# Fitting a minibinder to YafY

This site on YafY, a putative DNA-binding transcriptional regulator from Agromyces atrinae, poses a mixed chemical problem. A binder must satisfy the hydrogen bonds of an exposed strand edge, cover nonpolar side chains, and accommodate neighbouring charges of opposite sign. All structures and binding outcomes here are computed, not measured.

Target sequence: MPLGGAGDVDLETVTVIARAIRESRSLRIDYRRHDGTEVRRTIEPHRIVHTGTRWYVVARDPDRDAWRTLRLDRMTPRLPLGKPFAPREIPDEAVREFTTHSITAAPYRYRYRVRMHAPAAEVAAHFGPSIAAVTALDDETCELTAGTGSPEEFALYIGTTGIDFDVLYGDDLRVTLRDLSARFASAAES

Starting binder, the initial running best: VTFSELLEIFNQPPFIIFNFDTILKFLKKLRKKMKKGKFSKKAIKKVEKAIKKLEKSERKRRRR

Structure prediction before any mutation:
Amino acid sequence: MPLGGAGDVDLETVTVIARAIRESRSLRIDYRRHDGTEVRRTIEPHRIVHTGTRWYVVARDPDRDAWRTLRLDRMTPRLPLGKPFAPREIPDEAVREFTTHSITAAPYRYRYRVRMHAPAAEVAAHFGPSIAAVTALDDETCELTAGTGSPEEFALYIGTTGIDFDVLYGDDLRVTLRDLSARFASAAES
Amino acid sequence: VTFSELLEIFNQPPFIIFNFDTILKFLKKLRKKMKKGKFSKKAIKKVEKAIKKLEKSERKRRRR
Repeated sequence: MPLGGAGDVDLETVTVIARAIRESRSLRIDYRRHDGTEVRRTIEPHRIVHTGTRWYVVARDPDRDAWRTLRLDRMTPRLPLGKPFAPREIPDEAVREFTTHSITAAPYRYRYRVRMHAPAAEVAAHFGPSIAAVTALDDETCELTAGTGSPEEFALYIGTTGIDFDVLYGDDLRVTLRDLSARFASAAES
Repeated sequence: VTFSELLEIFNQPPFIIFNFDTILKFLKKLRKKMKKGKFSKKAIKKVEKAIKKLEKSERKRRRR
């Protein structure tokens, strides 16, 4: 398999960034923001990360004195390489934590794990693959992991499947499920 | 959400952190697989050029 995939990444982009890291040189880029606008930035690249489907660079933005996790498929690096910079030492654990936080903070803060009382294929049919990770536990049950904007949103997503489930991870989800149950029962009986 | 909980969520796909050496090693493994597979000479040549550029960059850093 080549380096392509969702949001194709040019091999030259990876190569230029790797060179900039090795030589401790800043890199000018054109970057496409989420809203589709393009901006020019100078970055001090430090590490390249692959998360299974996407390539990122962890880099310092010296103009804003901030760390960024930038998608390689949204950038066009410019040559020649820029000014030398003093690289910061970043342990792998910190890179993983920062990248994970940057990726997850934008859309969803609440992540839960449940055991679904149905086969993985049946459960997966209810959700898009970008929304939930579904893994078979056996022929009749599976584990679902997903993130949402609130415990209530997760509860409703799972509830709409009509499939029985157990909470494996998420004490605040358990509290929410109890609260929703009481509220629904009250509404039904008014 | 704790750090452990985030790691569990992202544990399924490979999460690979590259430095220069591991990028170079990755490209060399890719070249080997491409030569065994159904990849064009043009595609293999692009990977070989990338490897050469990275090796040149390494020599520049070590020059005295």

The 64-residue binder has three helices and a short strand. Residues belong to the binder unless marked as the target's.

## F15→Y, L54→F, E58→D, K60→F

Problem: Is this mutant predicted to bind less well than the running best?

Solution: Yes, less well, and it has no reliable pose. Originally, loop residue F15 lies against target V49, T51, R96 and T99. In helix 3, L54 meets target T15 and A18, while E58 and K60 pair with target R22 and E23. Phenylalanine cannot keep K60's salt bridge, but any of the edits could be responsible.

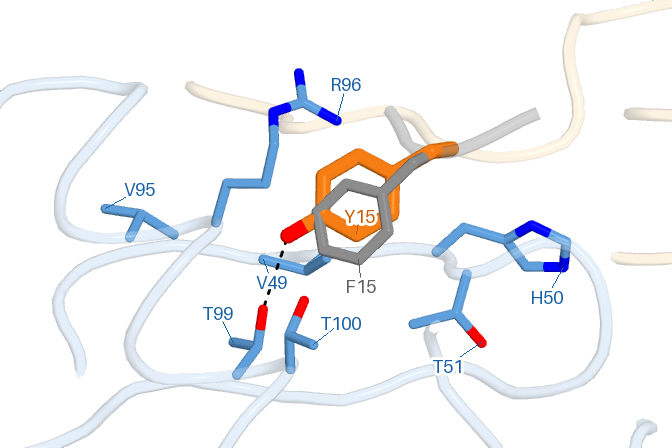
F15→Y near target V49, T51, R96 and T99, with the old side chain gray, the new orange and target residues blue. Throughout, dashed lines are the polar contacts of just the one model drawn; only those that persist from model to model count as bonds in the text.

## F3→M, L54→D

Problem: Can this mutant out-bind the running best in the model?

Solution: No, it falls short, with its placement uncertain. F3, in helix 1, has no steady contact to lose. Aspartate puts a charge where L54 covers target T15 and A18, a plausibly costly exchange.

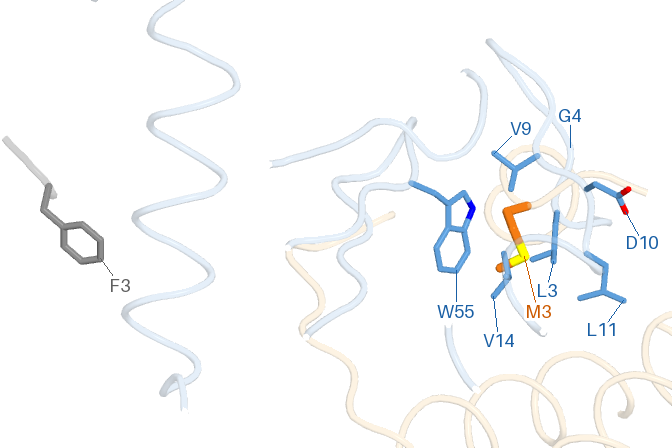
F3→M, overlaid on the earlier pose, near target L11, V14 and W55.

## L6→V, F15→Y, K46→L, E58→Y

Problem: Explain whether this mutant gains or loses predicted affinity.

Solution: It loses affinity and a dependable pose. L6 has no steady contact, and K46 only grazes target L11. Likelier causes are the hydroxyl added to the packed ring at 15 and removal of the charge that pairs with target R22.

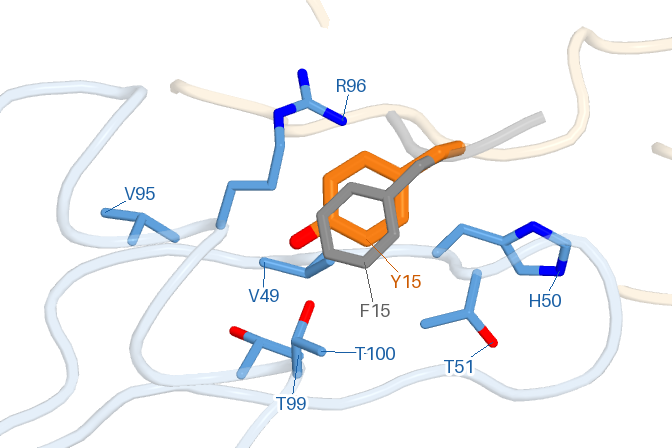
F15→Y near target V49, T51, R96 and T99.

## F18→T, I23→R

Problem: Tell me whether these edits affect modelled binding.

Solution: They seem to: binding weakens sharply, leaving no trustworthy pose. Strand residue F18 covers target I48 and W55, and I23 in helix 2 also meets target I48. A small polar residue and a charged one probably suit this nonpolar patch poorly.

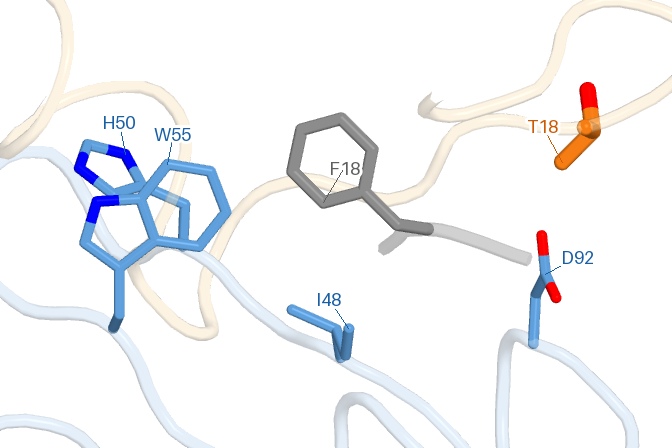
F18→T, overlaid on the earlier pose, near target I48, H50 and W55.

## F10→Y, Q12→Y, F18→L, L54→Y

Problem: Is this mutant predicted to bind less well than the running best?

Solution: Yes, much less well, and its pose is unresolved. Loop positions 10 and 12 have no steady contacts. Leucine lacks F18's flat face for target W55, and tyrosine at 54 may crowd target T15 and A18.

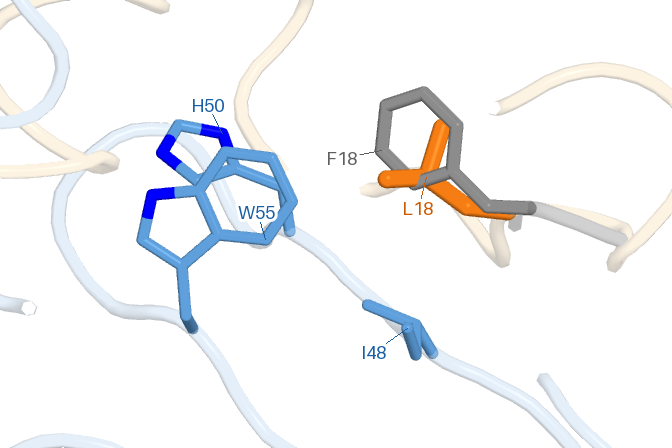
F18→L, overlaid on the earlier pose, near target I48, H50 and W55.

## F18→A, F20→L

Problem: Can this mutant out-bind the running best in the model?

Solution: No, it falls short and cannot be placed confidently. The edits remove the ring covering target I48 and W55 and the helix 2 ring against target R22. Less buried surface may explain the decline.

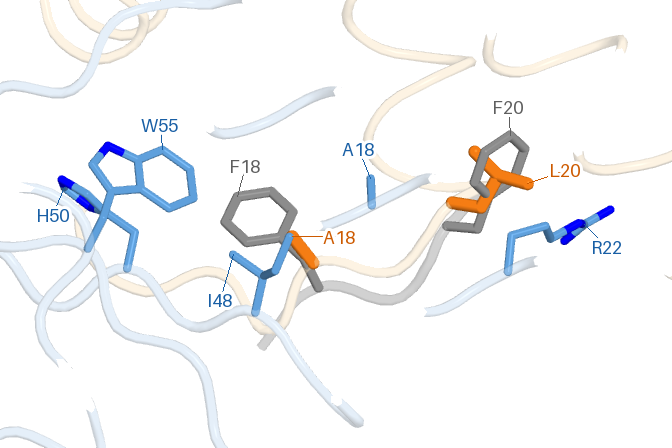
F18→A and F20→L near target A18, R22, I48 and W55.

## F20→R, A50→Y

Problem: Explain whether this mutant gains or loses predicted affinity.

Solution: It loses a great deal, and no reliable pose emerges. Arginine at 20 could repel target R22. Tyrosine may be too bulky where A50, in helix 3, nestles against target L11 and T15.

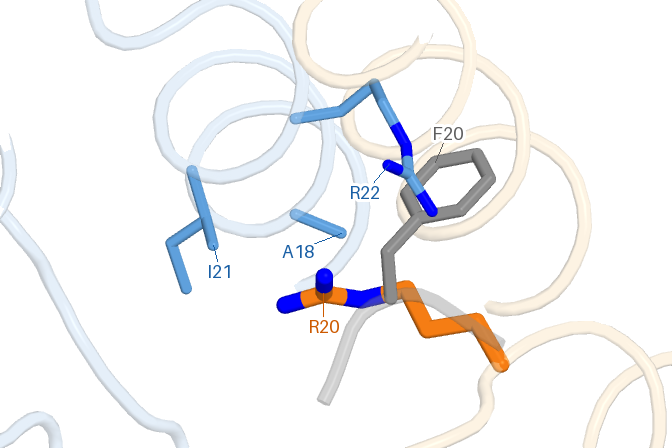
F20→R, overlaid on the earlier pose, near target A18, I21 and R22.

## E8→Y, I17→T, F18→I, F39→L

Problem: Tell me whether these edits affect modelled binding.

Solution: They seem to: binding weakens and the pose becomes uncertain. E8 has no steady contact, and loop residue F39 touches target M1. The strand edits look more consequential: threonine adds polarity where I17 meets target D92, V95 and R96, and position 18 again loses its ring.

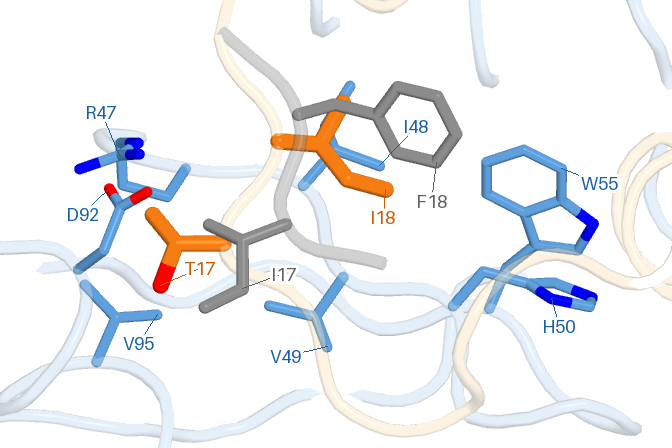
I17→T and F18→I, overlaid on the earlier pose, near target I48, W55, D92 and V95.

## I17→T, F20→L, F39→P, A50→L

Problem: Is this mutant predicted to bind less well than the running best?

Solution: Yes, far less well, with no dependable pose. Positions 17 and 20 lose nonpolar surface, position 50 grows against target L11 and T15, and proline constrains a loop. Their effects cannot be separated.

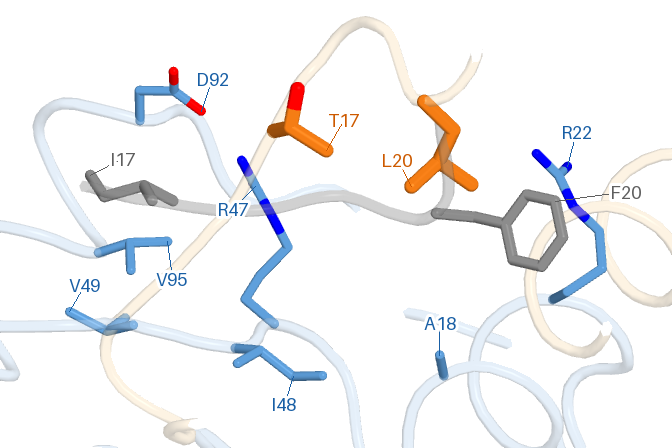
I17→T and F20→L, overlaid on the earlier pose, near target R22, V49, D92 and V95.

## L7→W, I23→M

Problem: Can this mutant out-bind the running best in the model?

Solution: Yes, it can, and it becomes the running best. L7 in helix 1 has no steady contact, whereas W7 reaches target H50 and W55. Flexible M23 keeps the contact with target I48 and adds target V14 and W55. I17 also picks up target V49. Fuller coverage of the nonpolar patch probably helps, through either edit or both.

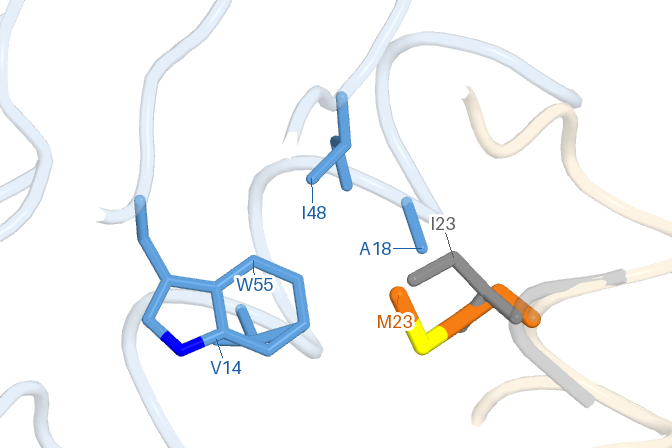
I23→M near target V14, A18, I48 and W55.

## F15→M, F18→R

Problem: Explain whether this mutant gains or loses predicted affinity.

Solution: It loses heavily and lacks a credible pose. Methionine replaces the ring lying against target V49, T51 and their neighbours, while arginine brings charge to target I48 and W55. Both changes could disrupt packing around the strand.

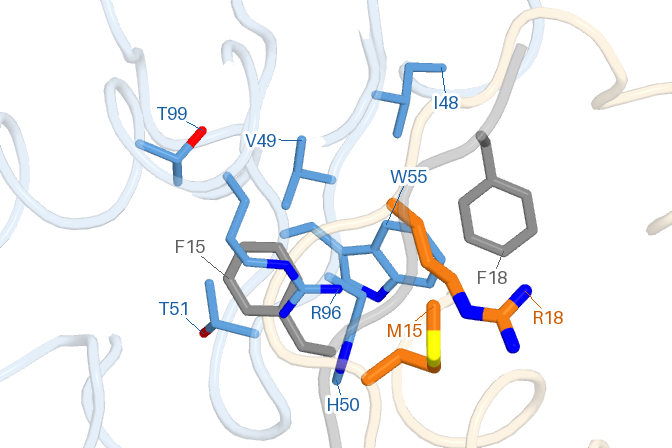
F15→M and F18→R, overlaid on the earlier pose, near target I48, V49, T51 and W55.

## F18→Y, R61→A

Problem: Tell me whether these edits affect modelled binding.

Solution: They seem to: binding improves greatly, and both carry forward. Y18 preserves the aromatic packing on target I48 and W55 and the backbone bond to target I48, though the bond to target R47 goes. In helix 3, A61 still touches target R22, without R61's like charge.

Relieved repulsion is a plausible reason, but neither edit is tested alone. The contacts explain the gain only partly, since D21 loses its salt bridge to target R22 and R62 now sits near that arginine.

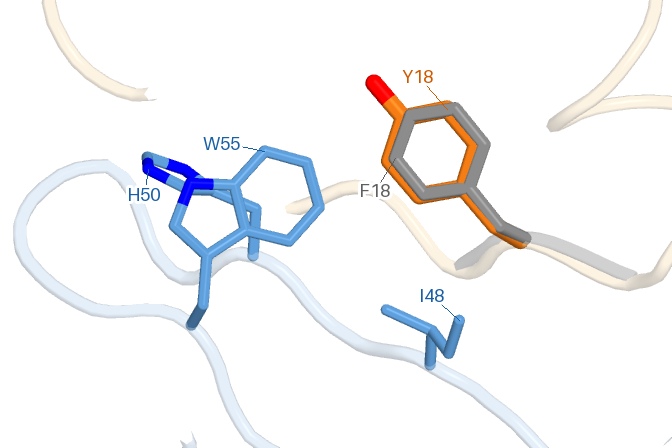
F18→Y near target I48, H50 and W55.

## I16→S, F26→L, E58→D, K60→R

Problem: Is this mutant predicted to bind less well than the running best?

Solution: No, it binds better and becomes the running best. S16 retains the backbone bond to target H50, which needs no particular side chain. D58 and R60 preserve the salt bridges to target R22 and E23. L26, in helix 2, brushes target W55, where F26 has ceased to make steady contact. S4 gains a hydrogen bond to the backbone of target V9. These modest shifts single out no cause.

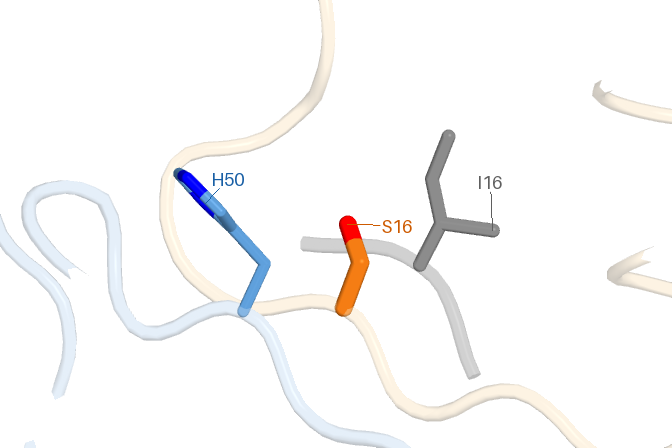
I16→S beside target H50.

## I17→S, S57→Y

Problem: Can this mutant out-bind the running best in the model?

Solution: No, it falls far short. S17 hydrogen-bonds to target R47 but gives up I17's packing on target R47, V49, D92, V95 and R96. In helix 3, Y57 still touches target R19 but loses serine's hydrogen bond to target E23. S4's bond and A50's contact with target T15 also disappear. The new polar contact apparently cannot repay these losses.

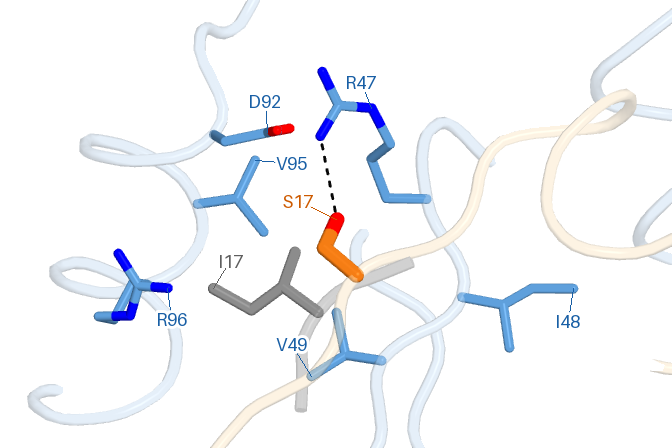
I17→S near target R47, V49, D92, V95 and R96.

## F3→I, I17→L, L27→K, L54→S

Problem: Explain whether this mutant gains or loses predicted affinity.

Solution: It loses substantially, with no reliable pose. In the running best, F3 now covers target L11, V14 and W55, and L54 covers target T15, A18 and R19, so shrinking either probably leaves gaps. Leucine also reshapes position 17, and lysine adds charge where L27 skims target L11.

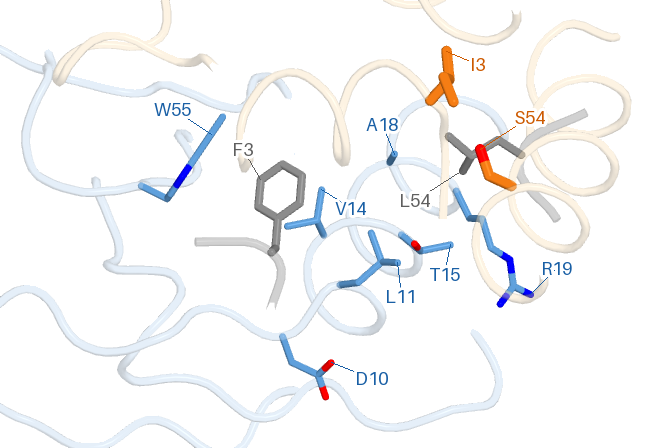
F3→I and L54→S, overlaid on the earlier pose, near target L11, V14, T15, A18 and W55.

## F20→Y, L26→Q, V47→I, A50→H

Problem: Tell me whether these edits affect modelled binding.

Solution: They seem to: binding weakens. H50 adds contact with target E12 and a hydrogen bond to target T15, while I47, like valine, just grazes target L11. However, Y20 loses target A18, and Q26 no longer brushes target W55. F3 and S4 lose their bonds to target V9, with S4 switching to target D8. Added bulk at 50 may disturb this neighbouring region.

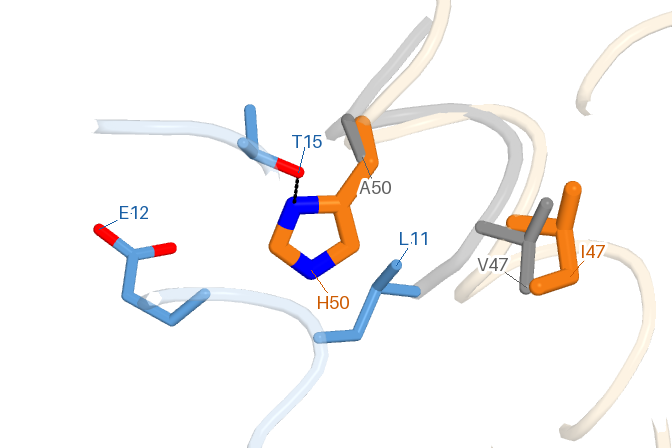
A50→H and V47→I near target L11, E12 and T15.

## T2→V, F20→Y, A50→M, R60→Y

Problem: Is this mutant predicted to bind less well than the running best?

Solution: Yes, much less well. V2, before helix 1, keeps the contact with target D8, M50 adds target E12, and V47 settles against target L11. But Y20 again loses target A18, K53 leaves target T15, and Y60 cannot form the salt bridge to target E23. That missing charge pair may contribute.

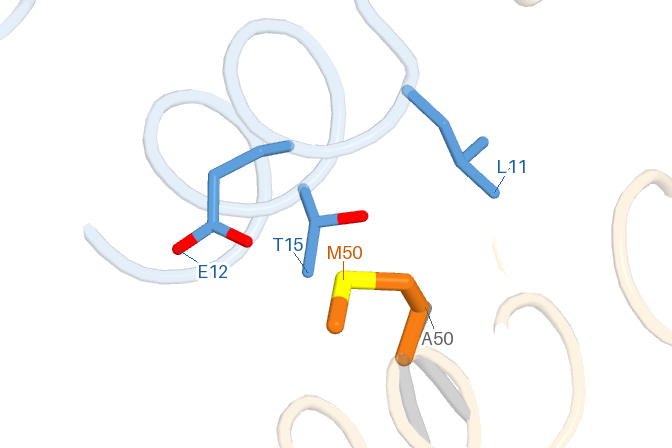
A50→M near target L11, E12 and T15.

## W7→Y, K53→E

Problem: Can this mutant out-bind the running best in the model?

Solution: No, it roughly ties, and neither edit is kept. Y7 covers target H50 and W55 as tryptophan does. In helix 3, E53 gives up lysine's salt bridge to target E12 and only skims target T15 and R19. That bridge may be dispensable, unless the edits offset each other.

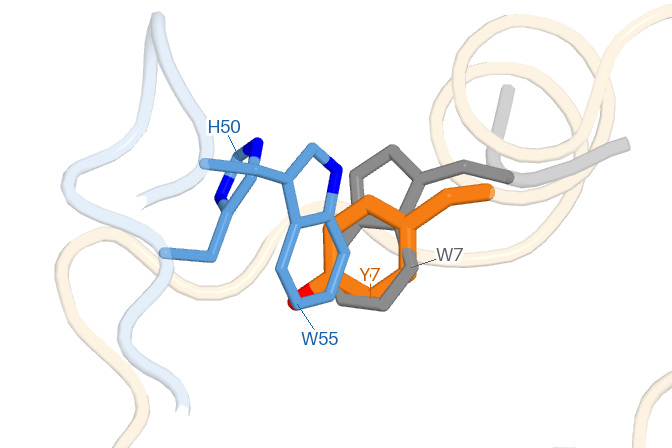
W7→Y beside target H50 and W55.

## What this target wants

The overall best carries L7→W, I16→S, F18→Y, I23→M, F26→L, E58→D, K60→R and R61→A. It is predicted to bind far better than the start, with a confidently modelled interface.

Final sequence: VTFSELWEIFNQPPFSIYNFDTMLKLLKKLRKKMKKGKFSKKAIKKVEKAIKKLEKSDRRARRR

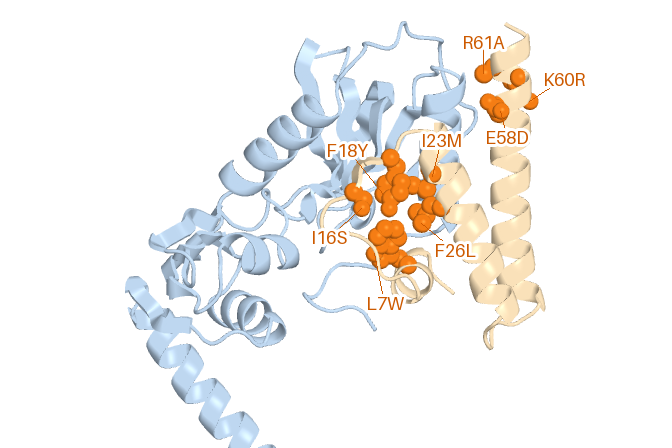
The final complex, with the target pale blue, the binder pale orange and side chains changed from the start as orange spheres.

Because every mutant combines edits, preferences at single positions are inferences. The predictions favor a strand whose backbone pairs with target I48 and H50, with isoleucine at 17, an aromatic ring at 18 and phenylalanine just before it at 15. Serine suffices at 16. Around target V14, I48 and W55, they favor nonpolar cover from F3, M23 and an aromatic residue at 7.

Along the target helix bearing T15 and A18, they favor small A50, L54 and F20. Nearby charges are best met by an acid at 58 for target R22, a base at 60 and serine at 57 for target E23, and a neutral residue at 61.

The models argue against bulk at 50, small polar residues at 17 or 54, loss of the ring at 18, and added positive charge on the nonpolar patch or beside target R22.